# Tuning a minibinder against ribosomal protein bS6

The target was bS6, a protein of the small ribosomal subunit, from Candidatus Paceibacterota; the sequence may cover just one domain. The site lay across its β-strands and adjoining loops, mixing hydrophobic and charged side chains.

Target: MSLKILPKKEIRAYELTLLLPANLTSDELETARGELRELLKKHQATITEEADWGRKYLAYTIKHTGTRHNEANYLHWIVSTAPKQIAKLEFELHNAPRVIRHLLVVAEPKKNPAPTPTEEKQAV

Starting binder, a helical design of 87 residues: DDADRAEFARRLIALPPEARREAIILLLGVSAILEDPDDEEEARDFMRRAVKRLASLLGMESRSPERLLRAIAAFLGKPDRNFFEQQ

Predicted structure:
């Protein structure tokens, strides 16, 4: 008897931290959130938690698009998606004009963290 | 080394939420320096403090700062840089 082993559908949880410019108005910040939600939806990423860590100083000044940022609006979202979507998502977040920097970290302790890129990558 | 990267990642995931938040904030700064290194004293000072704090948060104080930074750089997908030989 031969059992066909089907590939397990893989959905993993990730912590997504996003830095947005500190000088955004409340309306601009909400617009940026909406754009980011649509970007995640495009990659079949489900947002299971949205946290706003608020406006905070950065641990180190970051230069983005010729502007130095020492403060940012921090968003911290829990997202679930297939690991194959992560490289595409990282590329689009890197190119999103209002995202100063992002960090994706595997969130679930049940998964082996080694096979999925969890850091920002710009070259593939 | 892959083992060091995997251990760093495992310990980061296992942190309590508030410690993980602090680690993430530090890692965003570390990532920025590694991507666009500024050889200024400010960047070196931050890197020393950040790696030391990350070691403390993760219980990885037994590793040299250089070894831990190598693991962090691998985790972030950034080139390793020498911030510690000039102390």
């Amino acid at each position: 008897m031969s059992l066909k082993i089907l590939p397990k559908k893989e959905i993993r949880a990730y912590e997504l931290t996003l830095l947005l410019p500190a000088n955004l108005t409340s309306d601009e910040l909400e617009t940026a959130r909406g754009e980011l939600r649509e970007l995640l939806k495009k990659h079949q990423a489900t947002i299971t938690e949205e946290a706003d860590w608020g406006r905070k100083y950065l641990a180190y000044t970051i230069k983005h698009t010729g502007t130095r940022h020492n403060e940012a609006n921090y968003l911290h979202w829990i997202v679930s998606t297939a690991p194959k979507q992560i490289a595409k998502l990282e590329f689009e977040l890197h190119n999103a004009p209002r995202v100063i920097r992002h960090l994706l970290v595997v969130a679930e302790p049940k998964k082996n963290p080694a096979p999925t890129p969890t850091e920002e990558k710009q070259a593939v | 080394d892959d083992a060091d990267r995997a251990e760093f990642a495992r310990r980061l995931i296992a942190l309590p939420p508030e410690a993980r938040r602090e680690a993430i904030i530090l890692l965003l700064g570390v990532s920025a320096i590694l991507e666009d290194p500024d050889d200024e004293e400010e960047a070196r000072d931050f890197m020393r403090r950040a790696v030391k704090r990350l070691a403390s948060l993760l219980g990885m104080e037994s590793r040299s700062p250089e070894r831990l930074l190598r693991a962090i750089a691998a985790f972030l997908g950034k080139p390793d840089r020498n911030f510690f030989e000039q102390q």

All structures and binding outcomes here were computed rather than measured. Each variant was built on, and compared with, the best design at that point, called the current lead.

## Helix 2 and its flanking helices

Once p.Arg5Thr/p.Leu27His/p.Leu28Met was made, the predicted interaction was undermined, and the starting design remained the current lead. Binder position 5 had no stable contact either way, and His27 lay against target Leu103 as the leucine had. Met28 kept target Leu19, Arg101 and Leu103 and added Thr17 and His102, so a wider reach did not guarantee improvement. A polar histidine beside a leucine may have been costly, but no substitution was isolated.

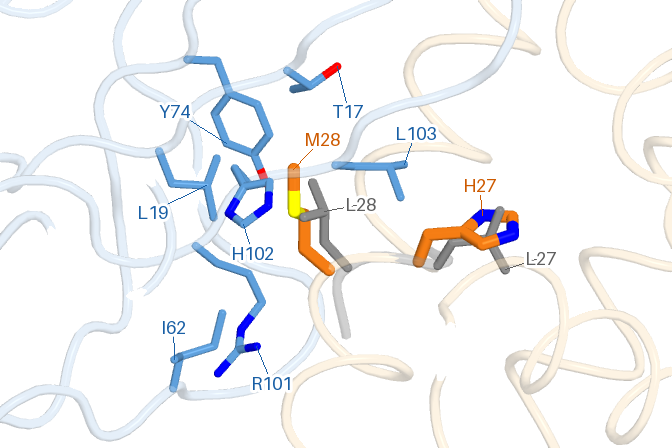
Binder p.Leu28Met and p.Leu27His near target Leu19, Arg101 and Leu103, with old side chains gray, new ones orange and target residues blue. These views use one predicted model apiece and draw its polar contacts as dashes; the text counts only contacts that most of the models share.

The p.Ala9Gly/p.Ala32Leu/p.Phe75His substitutions severely compromised predicted affinity and were dropped. Binder Ala32 had rested on target Ile62, and leucine also reached Tyr60 and Arg101. His75 only grazed target Val105, which phenylalanine had covered. Binder position 9 stayed off the interface, though glycine can destabilize a helix, so any of these changes could have contributed.

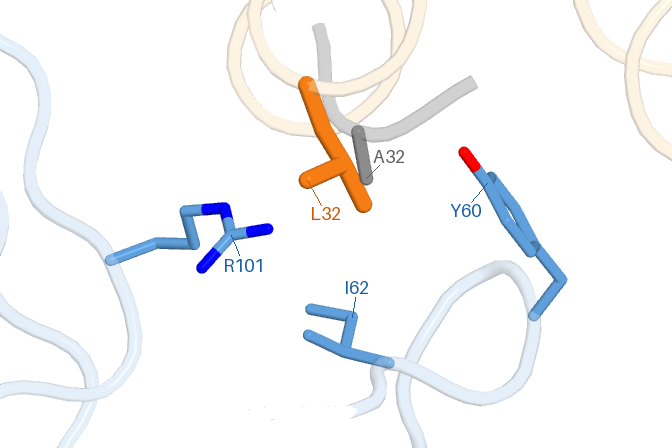
Binder p.Ala32Leu with target Tyr60, Ile62 and Arg101.

The modelled interaction of the p.Arg10His variant kept about the strength of the current lead, which stayed in place. Binder Arg10, on helix 1, had merely brushed target Pro113, and histidine found no lasting partner. There was apparently little to lose.

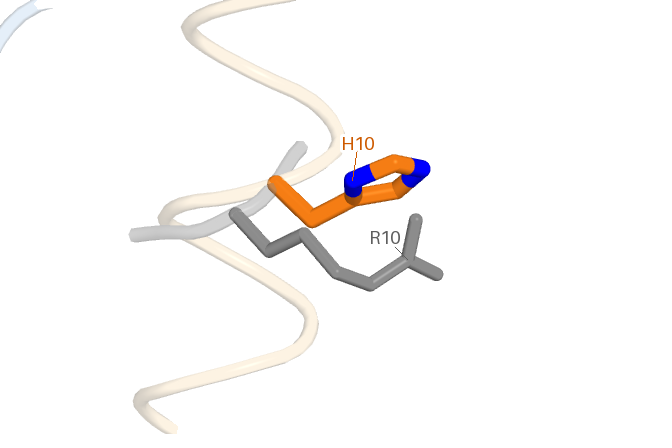
Binder p.Arg10His, with no target residue near enough to draw.

The p.Leu27Trp/p.Ala32Leu/p.Glu35Thr variant's predicted affinity decreased sharply, and it was discarded. Beforehand, binder Leu27 had contacted target Leu103, Ala32 had met Ile62, and Glu35 had formed a salt bridge with Arg101. The variant could not be placed reliably on the target, so its contacts offered no explanation. Added bulk and a lost charge on helix 2 were only suspects.

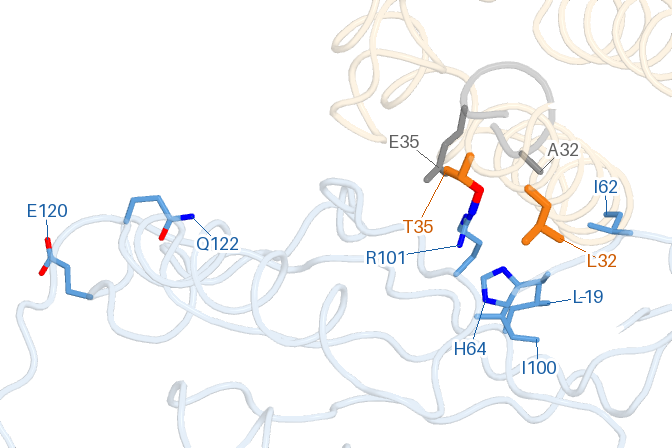
Binder p.Ala32Leu and p.Glu35Thr with target residues including Leu19, Ile62 and Arg101.

Against the current lead, p.Glu42His likely tied on predicted binding and was not adopted. Both glutamate and histidine at this position on binder helix 3 just skimmed target Tyr60, suggesting that the negative charge mattered little.

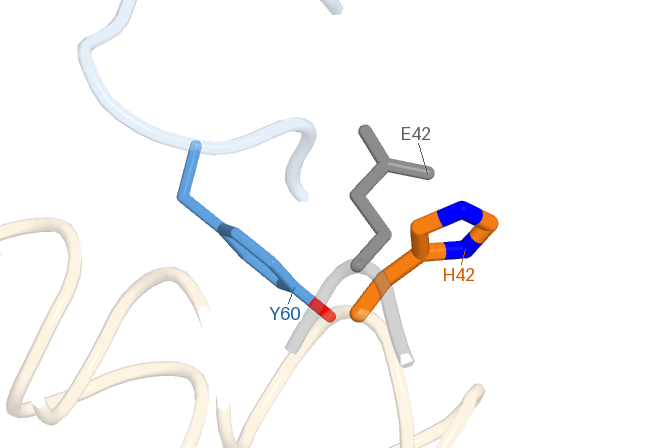
Binder p.Glu42His beside target Tyr60.

## The strand face around target Leu103, Val105 and Glu15

Once p.Leu28Ser was made, the computed interaction was badly undermined, so leucine stayed. Binder Leu28 had nestled among target Leu19, Arg101 and Leu103, whereas serine retained only Leu103. The binder also shifted, and its Ile25 picked up target Lys56. A small polar side chain probably could not cover this largely hydrophobic patch.

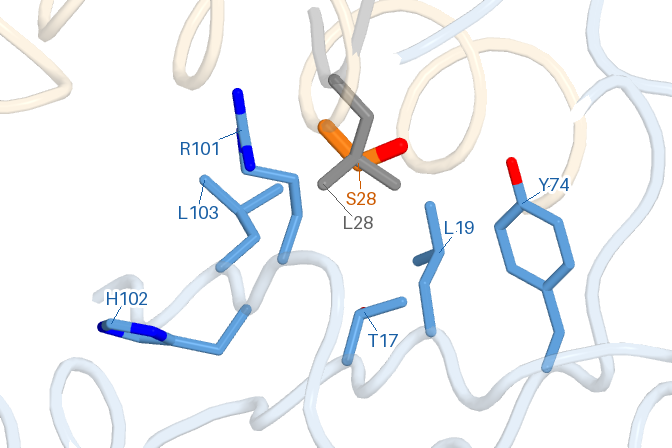
Binder p.Leu28Ser with target Leu19, Arg101, Leu103 and their neighbours.

The p.Phe75Val substitution spared predicted affinity but was not carried forward. Phe75, on binder helix 4, had leaned on target Val105, and valine made no consistent contact. That contact therefore seemed dispensable, which made its weakening an unlikely sole cause of the earlier drop involving His75.

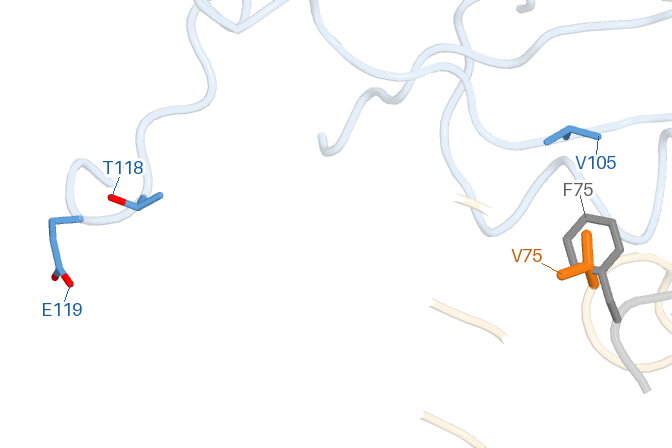
Binder p.Phe75Val with target Val105, Thr118 and Glu119.

The predicted interaction of the p.Leu12His variant gained strength, and it became the current lead. Leu12, on binder helix 1, had sat against target Val105; histidine instead hydrogen-bonded to target Glu15. Binder Ile24 also came into contact with Glu15. Unlike leucine, histidine has a side chain that can donate a hydrogen bond to a carboxylate, which plausibly explained the gain.

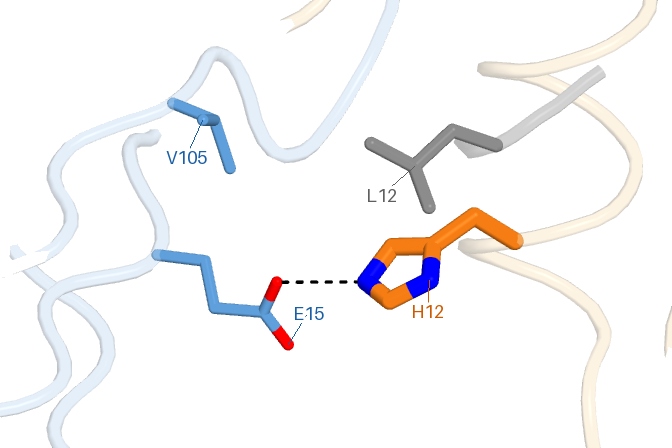
Binder p.Leu12His with target Glu15 and Val105.

The p.Leu28Val/p.Ile33Val/p.Glu35Asp variant's computed affinity increased, and these substitutions joined His12 in the current lead. Binder Val28 held on to target Leu19 and Leu103 but gave up Tyr74 and Arg101, which leucine had touched in the preceding lead. Val33 still met target Tyr60, Asp35 preserved the salt bridge to target Arg101, and binder Ile25 lost target Ala59.

Each side chain became shorter while keeping its chemical character. Helix 2 may have seated more comfortably as a result, but the contacts did not explain the gain, and no single substitution could be credited.

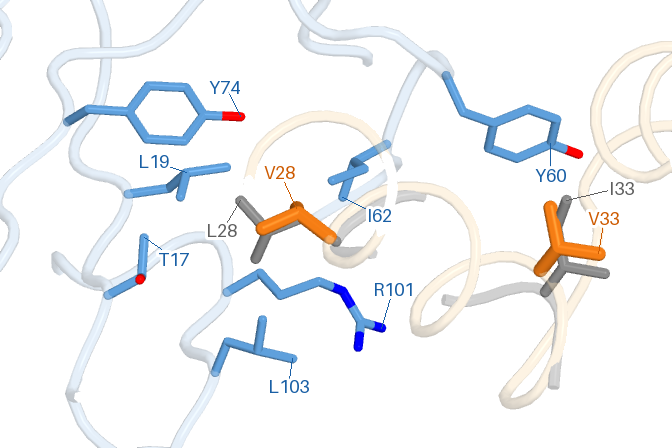
Binder p.Leu28Val and p.Ile33Val with target residues including Leu19, Tyr60 and Leu103.

Against the current lead, p.Arg20Lys likely tied on modelled binding, and arginine was retained. Lysine maintained the salt bridge to target Glu15, so either positive side chain seemed adequate. Elsewhere, binder Ile25 regained target Ala59, while binder Ile24 lost target Glu15 and His76.

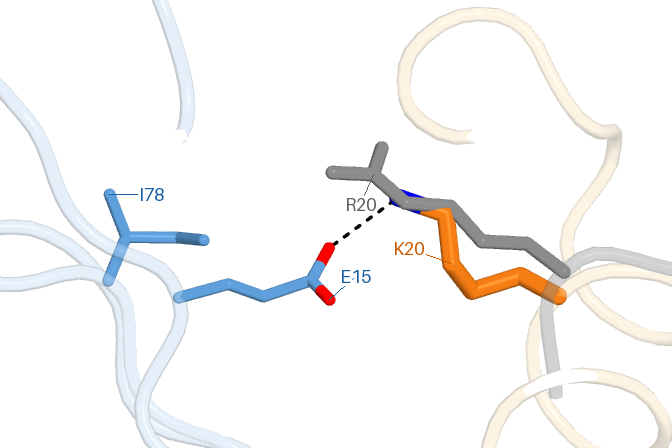
Binder p.Arg20Lys with target Glu15 and Ile78.

## Target Arg101 and the surrounding hydrophobic patches

Once p.Ser31Leu/p.Val33Leu/p.Phe46His was made, the predicted interaction was greatly weakened, and the set was rejected. Binder Ser31 had hydrogen-bonded to target Arg101; leucine, lacking a hydroxyl, only brushed Arg101 and Leu103. Leu33 stayed on target Tyr60, and His46 kept Tyr60 but lost Ala59. Binder Val28, Ala32 and Glu42 also parted from target Leu103, Arg101 and Tyr60, respectively, so the disturbance spread beyond the substituted positions.

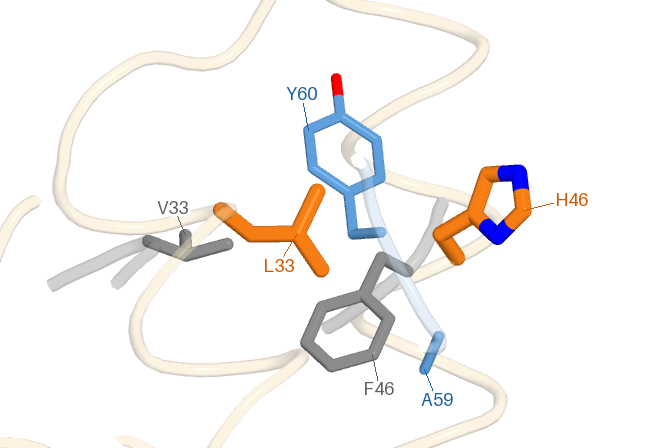
Binder p.Phe46His and p.Val33Leu with target Ala59 and Tyr60.

The p.Ile24Thr/p.Ser31Glu/p.Phe46Val substitutions heavily compromised expected affinity and were not kept. Binder Ile24 had spanned target Glu15, Thr17, Trp53 and His76, but threonine reached only Thr17 and Trp53. Val46 kept target Tyr60 without Ala59, and binder His12 lost its hydrogen bond to Glu15. Glu31 replaced serine's hydrogen bond with a salt bridge to target Arg101. That pairing looked attractive, but it may have been outweighed by the thinner packing or been a poor fit itself.

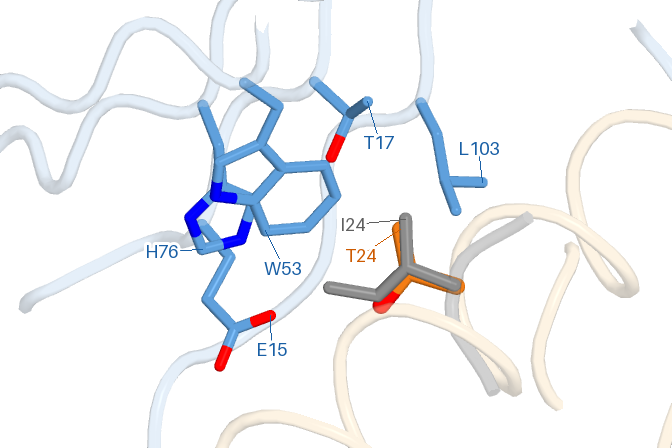
Binder p.Ile24Thr with target Glu15, Thr17, Trp53, His76 and Leu103.

The modelled interaction of the p.Ser31Ala/p.Phe75Thr/p.Leu76Ala variant lost a great deal of strength against the current lead, which stood. Binder Ala31 lost the hydrogen bond to target Arg101, and Ala76 scarcely reached target Leu103, where leucine had packed. Thr75 still met target Val105. Binder Leu27 gained target Leu103, while Ile24 lost target Glu15 and His76. Every variant replacing Ser31 had fared far worse, which suggested that its hydrogen bond mattered, although each carried other substitutions too.

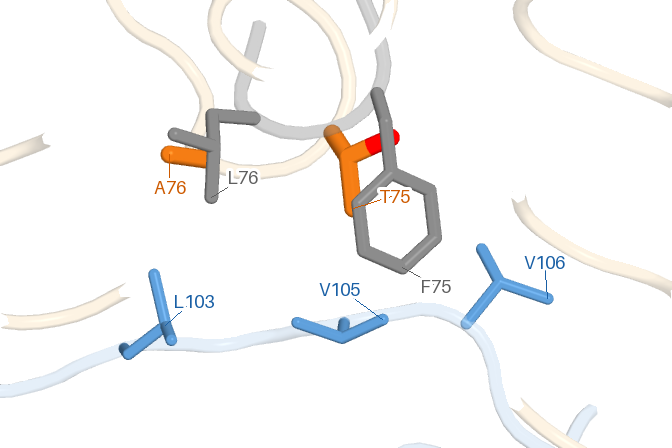
Binder p.Phe75Thr and p.Leu76Ala with target Leu103, Val105 and Val106.

The p.Leu76Val variant's predicted affinity was maintained, leaving the current lead unchanged. Valine stayed in contact with target Leu103 as leucine had, though binder Ile24 lost target His76. A branched hydrophobic side chain apparently sufficed to reach a surface that alanine had nearly missed.

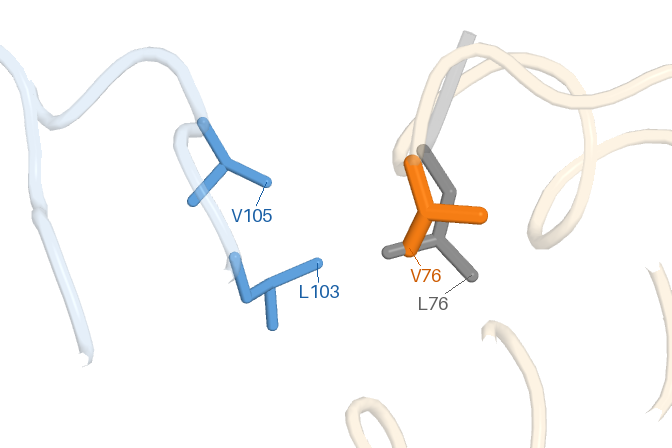
Binder p.Leu76Val with target Leu103 and Val105.

## The surface around target Ile62 and Lys63

Against the current lead, p.Leu26Asp/p.Ala32Gly/p.Asp38Glu likely lost on predicted binding and was set aside. Asp38, in a binder loop, had lain against target Lys63 and formed salt bridges with Lys63 and Arg68. Glutamate held neither despite its identical charge. Gly32 only grazed target Tyr60 and Arg101, where alanine had fitted against Ile62 and Arg101, and Asp26 lost a faint contact with target Ala59.

Binder Ser31 also lost its hydrogen bond, and binder Lys78 no longer sat near the like charge of target Arg101. Lost polar contacts may have been responsible, as may placing glycine and aspartate, both poor helix formers, in helix 2.

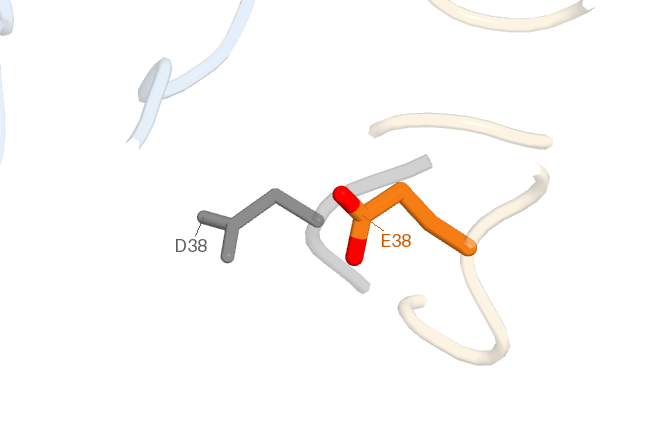
Binder p.Asp38Glu, with the old binder overlaid on the new pose and no target residue near enough to draw.

Once p.Ala32Gln was made, the computed interaction was preserved at about the level of the current lead, and alanine stayed. Glutamine kept target Ile62 and Arg101, added Tyr60 and hydrogen-bonded to Arg101, all without clear benefit. Binder position 32 evidently had room for a larger side chain, so size alone could not explain the earlier losses involving Leu32.

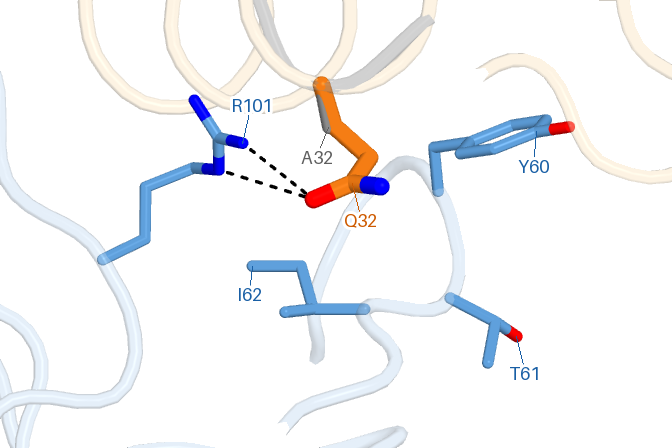
Binder p.Ala32Gln with target Tyr60, Thr61, Ile62 and Arg101.

## The interface as a whole

The best design carried p.Leu12His/p.Leu28Val/p.Ile33Val/p.Glu35Asp. It was predicted to bind far better than the start, and its interface was modelled with confidence.

Final binder: DDADRAEFARRHIALPPEARREAIILLVGVSAVLDDPDDEEEARDFMRRAVKRLASLLGMESRSPERLLRAIAAFLGKPDRNFFEQQ

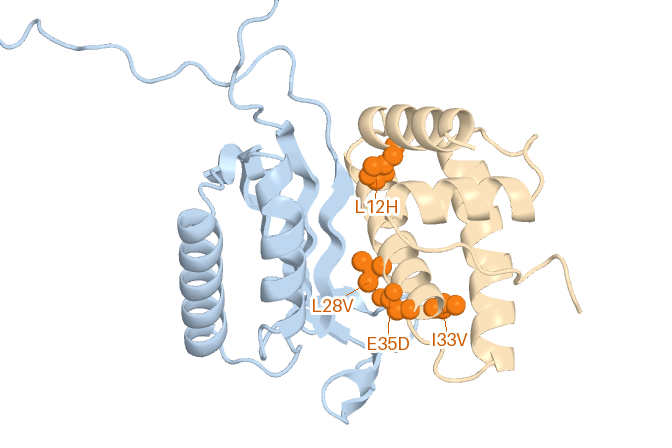
The final complex, with the target pale blue, the binder pale orange and side chains that differ from the start as orange spheres.

The predictions favored a binder that laid the hydrophobic face of helix 2 across the target's strands. Binder Ile24 covered target Thr17 and Trp53, Ile25 met Tyr74, and a branched aliphatic residue at 28 sat on Leu19 and Leu103, supported by leucine or valine at 76. Binder Val33, Ala43 and the aromatic Phe46 gathered around target Tyr60.

Around this core, the favored design matched the target's charges. Target Glu15 took a hydrogen bond from binder His12, the only gain traced to a single substitution, and a salt bridge from arginine or lysine at 20. Target Arg101 paired with binder Ser31 and an acidic residue at 35, while target Lys63 and Arg68 paired with binder Asp38. Binder positions 10, 32, 42 and 75 tolerated the single substitutions tried.

The predictions most clearly disfavored serine at binder position 28. On the weaker evidence of combined substitutions, they also argued against replacing Ser31 or Asp38, shrinking Ile24 or Phe46, cutting position 76 down to alanine, putting histidine or tryptophan at 27 or leucine at 32, and introducing glycine into the helices.